A phenylalanine on one of the target's helices stood at the middle of this site, its aromatic ring surrounded by polar and charged neighbours. The target was an HTH luxR-type domain-containing protein from Pseudomonadota, possibly just one domain of it.

Target sequence: MNDAFHVEPLSCREKEMLKSLFNGISNREIAGRLFVSENTVKFHLKNIYSKLGVGNRLQAINAARALRLID

The starting design was a minibinder of 91 residues: QNDFFDDDEDDEAEARAYLENLPDIIEGAIQSLEDNGNYRGARRARRLARRTPVSRLSGGIRLLRVILRLSRSPALRRVLRKIIRKLRRLQ

Predicted structure:
Amino acid sequence: MNDAFHVEPLSCREKEMLKSLFNGISNREIAGRLFVSENTVKFHLKNIYSKLGVGNRLQAINAARALRLID
Amino acid sequence: QNDFFDDDEDDEAEARAYLENLPDIIEGAIQSLEDNGNYRGARRARRLARRTPVSRLSGGIRLLRVILRLSRSPALRRVLRKIIRKLRRLQ
């Protein structure tokens, strides 16, 4: 299976959020940085998980490392 | 913590959480339209949100369906379809 068919590009907001997840930054702190509610952060995380084809935070972190989406 | 039993254990609890947070979910969905460059669609959705009782189940579902129709992102469409499906179980 070709990875290009499964990977929708992350937006700038989504890349920043994924980097924050990898660094252990909480949803509350992400919400403060983005000037949105914590629940809006949770929505964006669901969209990131959908783009990565994963179901939770830990899986997203593992996918981000494996796909080299963060340094 | 490779948990294979995540987030689908209680669909009703998840649906009620979506209902309680519809305004925040709508805001996130509109921001996703903007992030994907669909500024006209996002503006249209914001105007509609002002006239729609989005904190109410039927109003929220109606607006989410509008955003779904405006979205060209497969991932966003998947998320919105799931949320709408779960919310409809509360009707």
């Amino acid at each position: 299976m070709n990875d290009a068919f499964h990977v929708e590009p992350l937006s700038c907001r989504e890349k920043e959020m994924l980097k924050s997840l990898f660094n252990g930054i909480s949803n509350r702190e992400i919400a403060g940085r983005l000037f949105v509610s914590e629940n809006t952060v949770k929505f964006h995380l669901k969209n990131i998980y959908s783009k990565l084809g994963v179901g939770n935070r830990l899986q997203a972190i593992n996918a981000a490392r494996a796909l080299r989406l963060i340094d | 913590q490779n948990d294979f039993f995540d987030d689908d254990e209680d669909d009703e609890a998840e649906a009620r959480a979506y209902l309680e947070n519809l305004p925040d979910i709508i805001e996130g969905a509109i921001q996703s339209l903007e992030d994907n460059g669909n500024y006209r669609g996002a503006r249209r959705a914001r105007r509609l949100a002002r006239r729609t009782p989005v904190s109410r189940l039927s109003g929220g579902i109606r607006l989410l369906r509008v955003i779904l129709r405006l979205s060209r992102s497969p991932a966003l469409r998947r998320v919105l379809r799931k949320i709408i499906r779960k919310l409809r179980r509360l009707q």

All structures and binding outcomes here were computed, and none was measured. In the starting model, the binder surrounded that ring, target F43, with I25 and A29 from helix 1 and L76, V79, L80 and I83 from helix 4. Helix 1 also reached target S11, R13, S37, N39, T40 and H44, while helix 4 and the loop before it met target E8, K46, N47, S50 and K51. Each design was made from the running best, initially this starting sequence.

The first design, R78M, was predicted to be a far worse binder than the running best. From helix 4, the arginine had hydrogen-bonded to both the side chain and the backbone of target S50. Methionine, whose side chain cannot donate such bonds, only grazed that serine, and binder A75 stopped packing against it too.

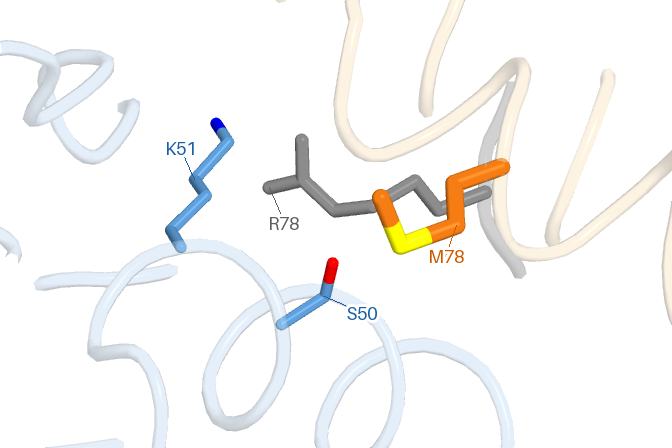
R78M beside target S50 and K51, with the old side chain gray, the new one orange and target residues blue. Throughout, dashed lines are the polar contacts of just the one model drawn; the discussion ignores those that don't recur across predictions.

Q31A/S32G, set against the running best, was computed to bind far more weakly. In helix 1, Q31 had rested against target R13 and H44 and hydrogen-bonded to the histidine, while S32 had brushed target F43, H44 and N47. The variant could not be placed reliably on the target, and the effects of the two replacements could not be separated.

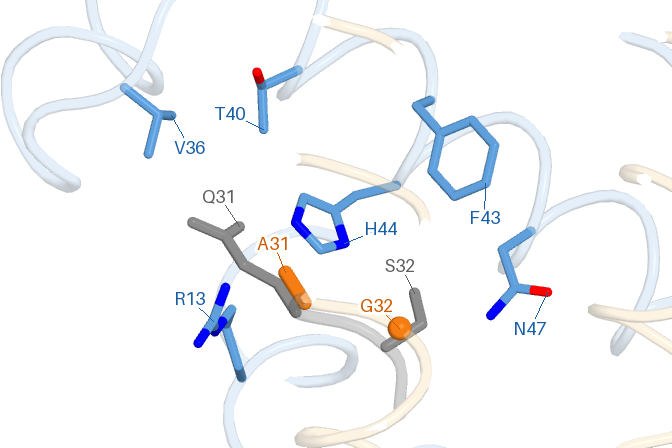
Q31A/S32G among target R13, F43, H44 and N47.

Q31E improved predicted binding, and this design became the running best. Glutamate kept the glutamine's packing against target R13 and H44, along with the hydrogen bond to H44, and added a salt bridge to R13. A negative charge on a side chain of nearly the same shape was the likely advantage. Elsewhere, binder N36 gained a hydrogen bond to target K51, and binder D35 came close to the similarly charged target E14.

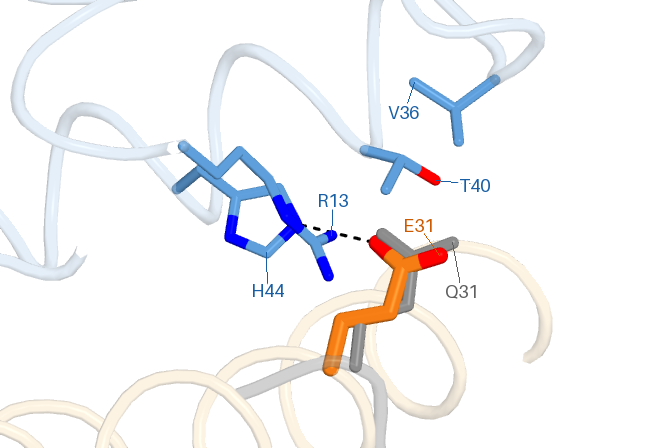
Q31E with target R13, V36, T40 and H44.

Modelled binding deteriorated sharply after F5R/D24N, both in helix 1. Binder F5 had lain against target K42 and K46, with a backbone hydrogen bond to the latter. D24 had hydrogen-bonded to target S37, leaned on N39 and made a backbone hydrogen bond to T40. No dependable complex emerged. Arginine may have been repelled by the lysines, or the loss of aspartate may have mattered.

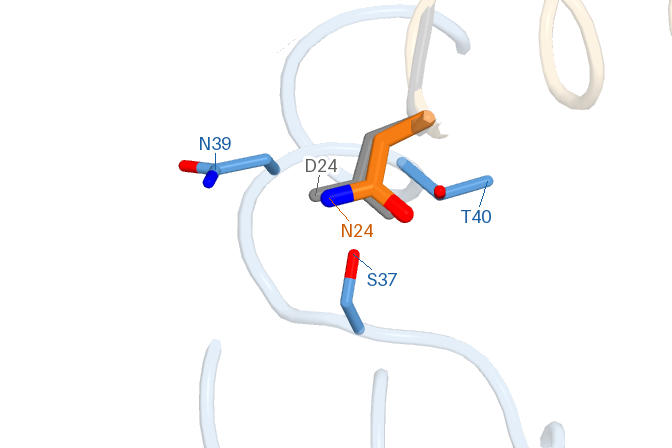
D24N laid onto the earlier design's pose, near target S37, N39 and T40.

With V79E, the binder was expected to grip the target less well. The helix 4 valine had packed against target F43 and K46, whereas glutamate lay against K46 and S50, and binder A75 lost its backbone hydrogen bond to S50. No salt bridge to the lysine appeared, so the charge apparently offered little in return for the lost contact with the ring.

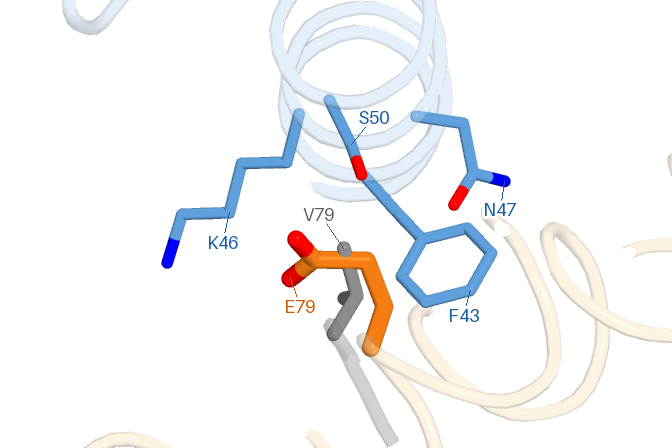
V79E with target F43, K46, N47 and S50.

Once V79A was introduced, the computed interaction weakened greatly. No trustworthy binding arrangement was found, but alanine was probably too short to fill the valine's place against target F43 and K46. Together, the two replacements at this position suggested a need for both bulk and nonpolar character.

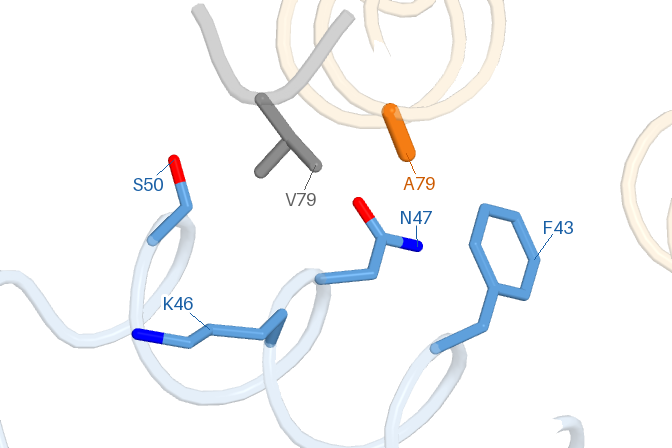
V79A with target F43, K46, N47 and S50.

The A29G/A75E variant was, by prediction, a much poorer binder than the running best. A29 had touched target F43, and A75 had nestled against target S50 and K51, making backbone hydrogen bonds to E8 and S50. The variant's position on the target was uncertain. Glycine can loosen a helix and glutamate could have crowded a close fit, so either might have been responsible.

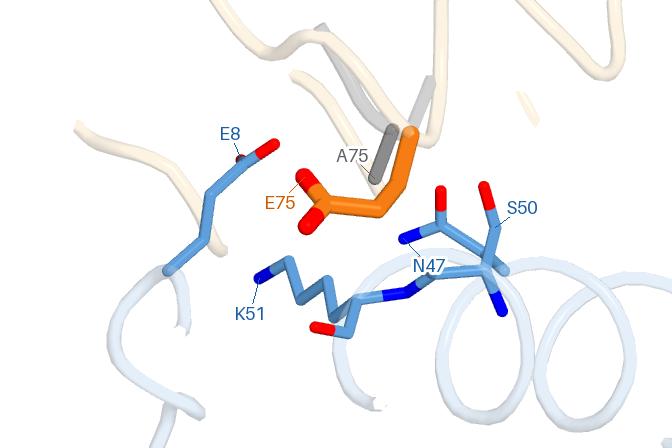
A75E superimposed on the earlier design's pose, with target E8, N47, S50 and K51.

E27A/E31V came out far weaker than the running best in modelled binding. In helix 1, alanine gave up the packing of E27 against target T40. Valine still touched target R13 and H44 but could form neither the salt bridge nor the hydrogen bond. Packing alone therefore seemed insufficient at position 31, although E27A may have shared the blame.

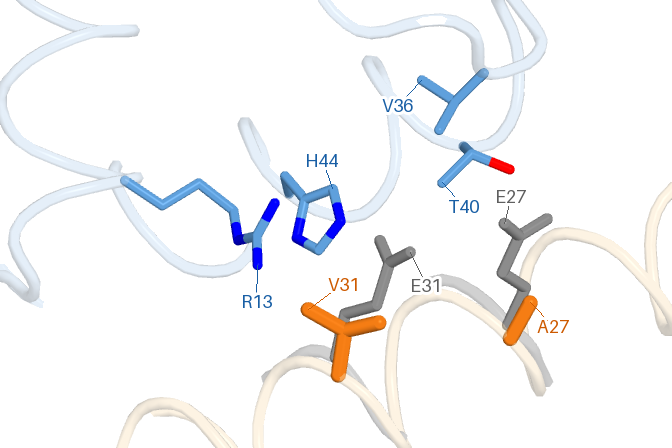
E27A/E31V with target R13, V36, T40 and H44.

A29H was predicted to impair binding severely. The alanine's methyl group had sat directly against target F43, and with histidine there the binder had no convincing placement. Since this replacement came alone, it implicated position 29 itself, most plausibly because a larger, polar ring did not fit beside the phenylalanine.

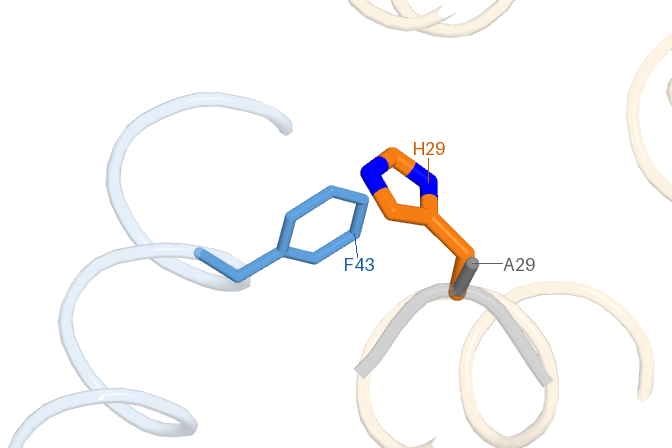
A29H laid onto the earlier design's pose, next to target F43.

Computed binding fell steeply after A29L/D35Y, and no reliable complex was obtained. Leucine added bulk where alanine had met target F43. Further along helix 1, tyrosine replaced an aspartate that had hydrogen-bonded to target S11 and formed a salt bridge with R13, despite lying near E14. Crowding, the lost charge pair or both could have accounted for the result.

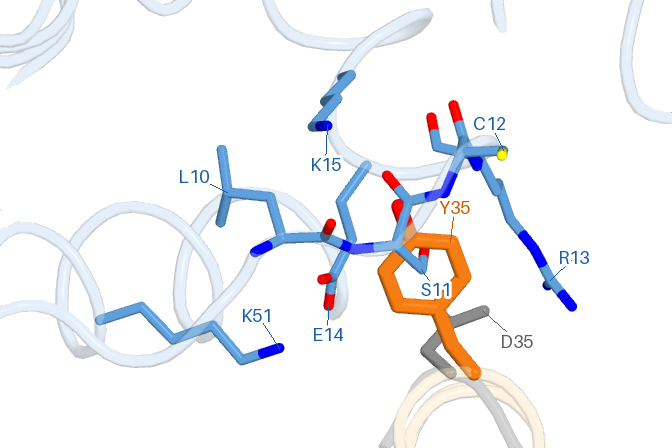
D35Y placed on the earlier design's pose, with target residues including S11, R13 and E14.

With A29W/P74H, the binder's predicted hold on the target was far worse. A29 had contacted target F43, and P74, at the start of helix 4, had rested on target E8. The new contacts could not be established. Tryptophan fitted the idea of crowding at position 29, but the loss of proline was not tested separately.

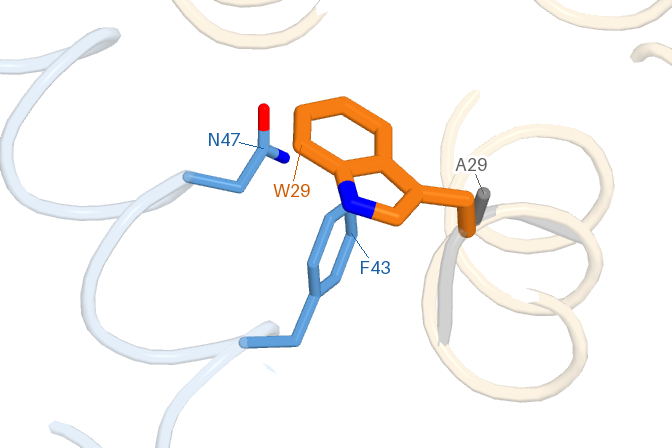
A29W overlaid on the earlier design's pose, beside target F43 and N47.

Once D24E was introduced, the modelled interaction became much weaker. Glutamate preserved the packing against target N39 and the backbone hydrogen bond to T40, but the hydrogen bond to S37 disappeared, and binder E31 no longer packed against target H44. The charge was unchanged, so the extra methylene probably carried the carboxylate out of position.

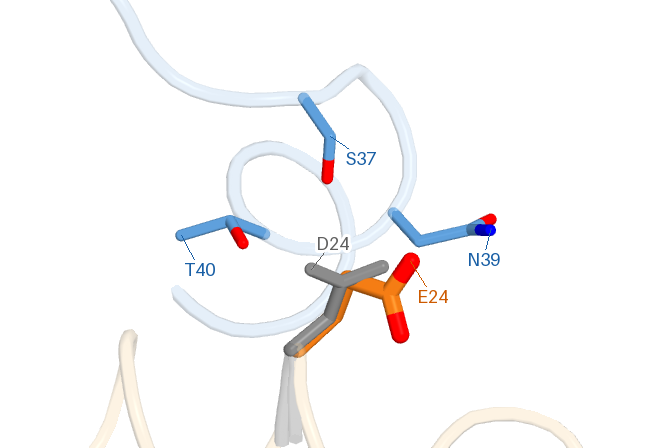
D24E with target S37, N39 and T40.

The N36G variant was predicted to be about as good a binder as the running best, and it was not carried forward. Glycine lost the helix 1 asparagine's hydrogen bond to target K51, while binder D35 no longer sat close to target E14. Either that bond was worth little, or reduced repulsion offset its loss.

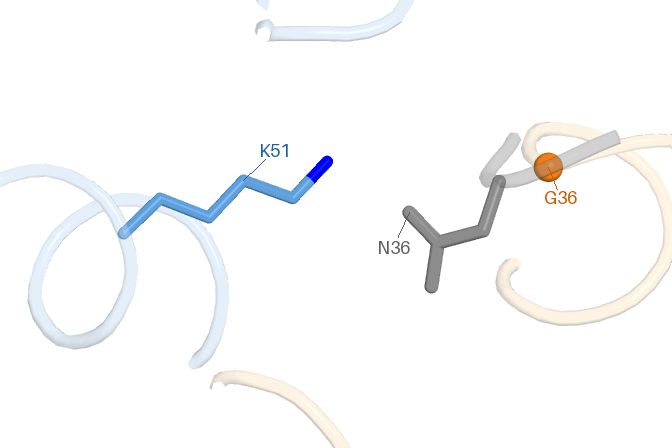
N36G near target K51.

N2Q/L76Q, compared with the running best, gave weaker computed binding. Binder position 2, in a loop, had no lasting target contact before or after. L76 had packed against target F43 and made a backbone hydrogen bond to N47, whereas glutamine merely skimmed N47. Binder S32 gained a hydrogen bond to N47, but E31 lost its packing on target H44 and N36 its bond to target K51. Losing nonpolar cover for the ring was the likeliest cause.

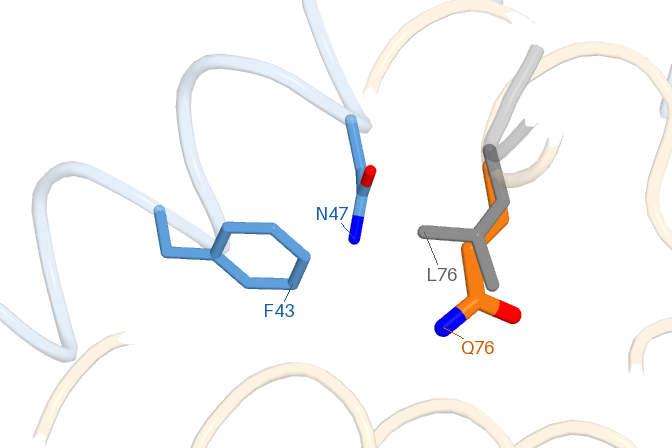
L76Q with target F43 and N47.

N2T/R78Q was expected to impair binding. Position 2 again made no steady contact. Glutamine at 78 retained a hydrogen bond to target S50 but not the arginine's bond to its backbone, and binder A75 also lost its backbone hydrogen bond to that serine. Keeping part of this network may explain why the setback was milder than with methionine.

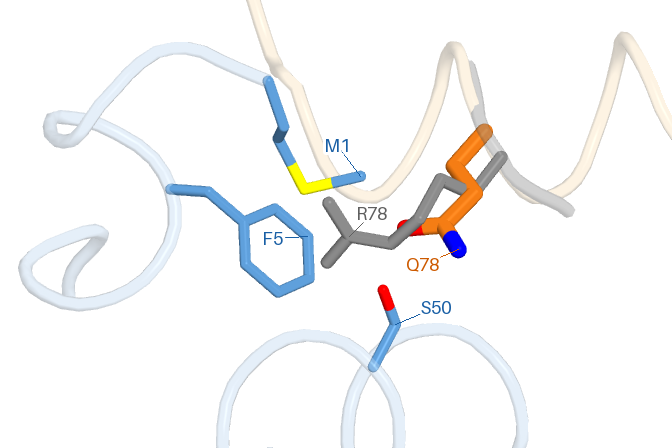
R78Q with target M1, F5 and S50.

Predicted binding declined after N2S/S73Q. Serine at position 2 stayed out of the interface. In the loop before helix 4, S73 had hydrogen-bonded to target E8, whereas glutamine made only glancing contact with E8, N47 and K51. Binder L76 gained packing against target N47, but E31 and D35 lost theirs against target H44 and S11, respectively. The short serine seemed better suited to this spot.

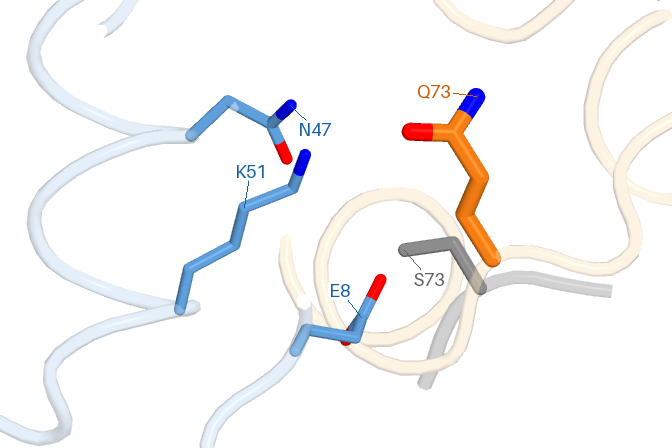
S73Q with target E8, N47 and K51.

With E34Y/L80Y, the binder was modelled as holding the target much less well, and its placement was unresolved. In helix 1, E34 had scarcely reached target R13, while L80 in helix 4 had packed against target F43. An oversized side chain beside the ring was a plausible cause, though neither tyrosine was tried alone.

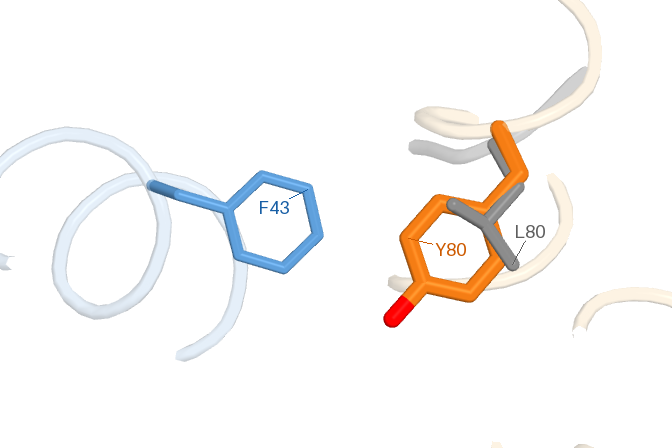
L80Y laid onto the earlier design's pose, beside target F43.

Once D6S/R78Q was introduced, the predicted interaction weakened. In helix 1, serine lost the aspartate's faint contact with target K46. Glutamine again bonded to target S50 without engaging its backbone. Binder A75 and L76 lost their backbone hydrogen bonds to target S50 and N47, although S32 gained a bond to N47. The same outcome with two different partners pointed toward R78Q.

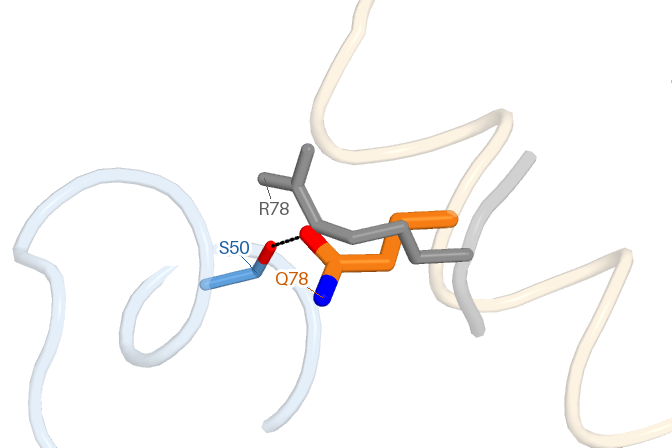
R78Q next to target S50.

The F4L/N36D variant was computed to be a better binder than the running best and took its place. Early in helix 1, leucine gave up the packing of F4 against target N39. Aspartate at 36 turned the hydrogen bond with target K51 into a salt bridge, despite lying near the acidic target E8 and E14, and binder L76 gained packing against target N47. The new charge pair was a reasonable explanation, but neither replacement was isolated.

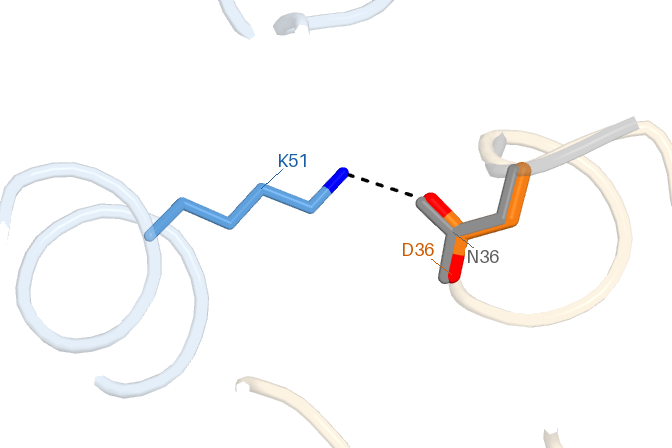
N36D near target K51.

That design, carrying F4L/Q31E/N36D, was the best overall, with a confidently modelled interface and far better predicted binding than the start.

Final sequence: QNDLFDDDEDDEAEARAYLENLPDIIEGAIESLEDDGNYRGARRARRLARRTPVSRLSGGIRLLRVILRLSRSPALRRVLRKIIRKLRRLQ

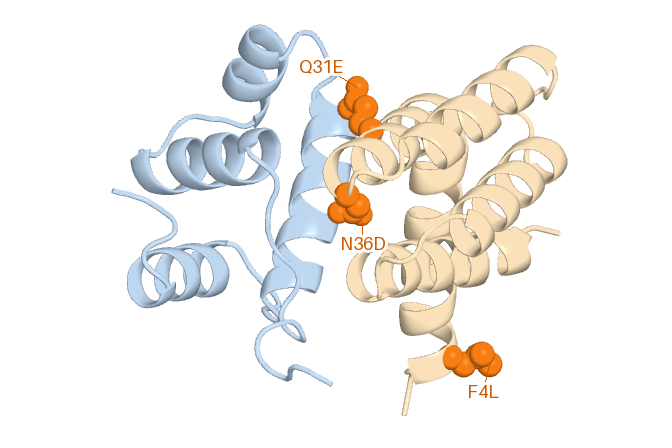
The whole final complex, with the target pale blue, the binder pale orange and side chains that differ from the start as orange spheres.

The predictions favored a closely fitted nonpolar patch around target F43, built from binder I25, A29, L76, V79, L80 and I83. Alanine suited position 29, valine 79, and leucine 76 and 80. Designs that enlarged, shrank or added polarity to this patch all fared worse, though several carried other replacements, and I25 and I83 were never varied.

Around the patch, the predictions favored polar side chains of the appropriate reach: aspartate at 24 for target S37, serine at 73 for target E8, and arginine at 78 for target S50, with the small A75 alongside. Binder N21 bonded to target N39 but went untested. Acidic side chains were favored opposite the target's basic ones, most clearly glutamate at 31 facing R13 and H44, and more tentatively aspartates at 35 and 36 facing R13 and K51. The changes to avoid were crowding position 29, shortening or charging position 79, lengthening the aspartate at 24 and giving up the hydrogen bonds to target S50.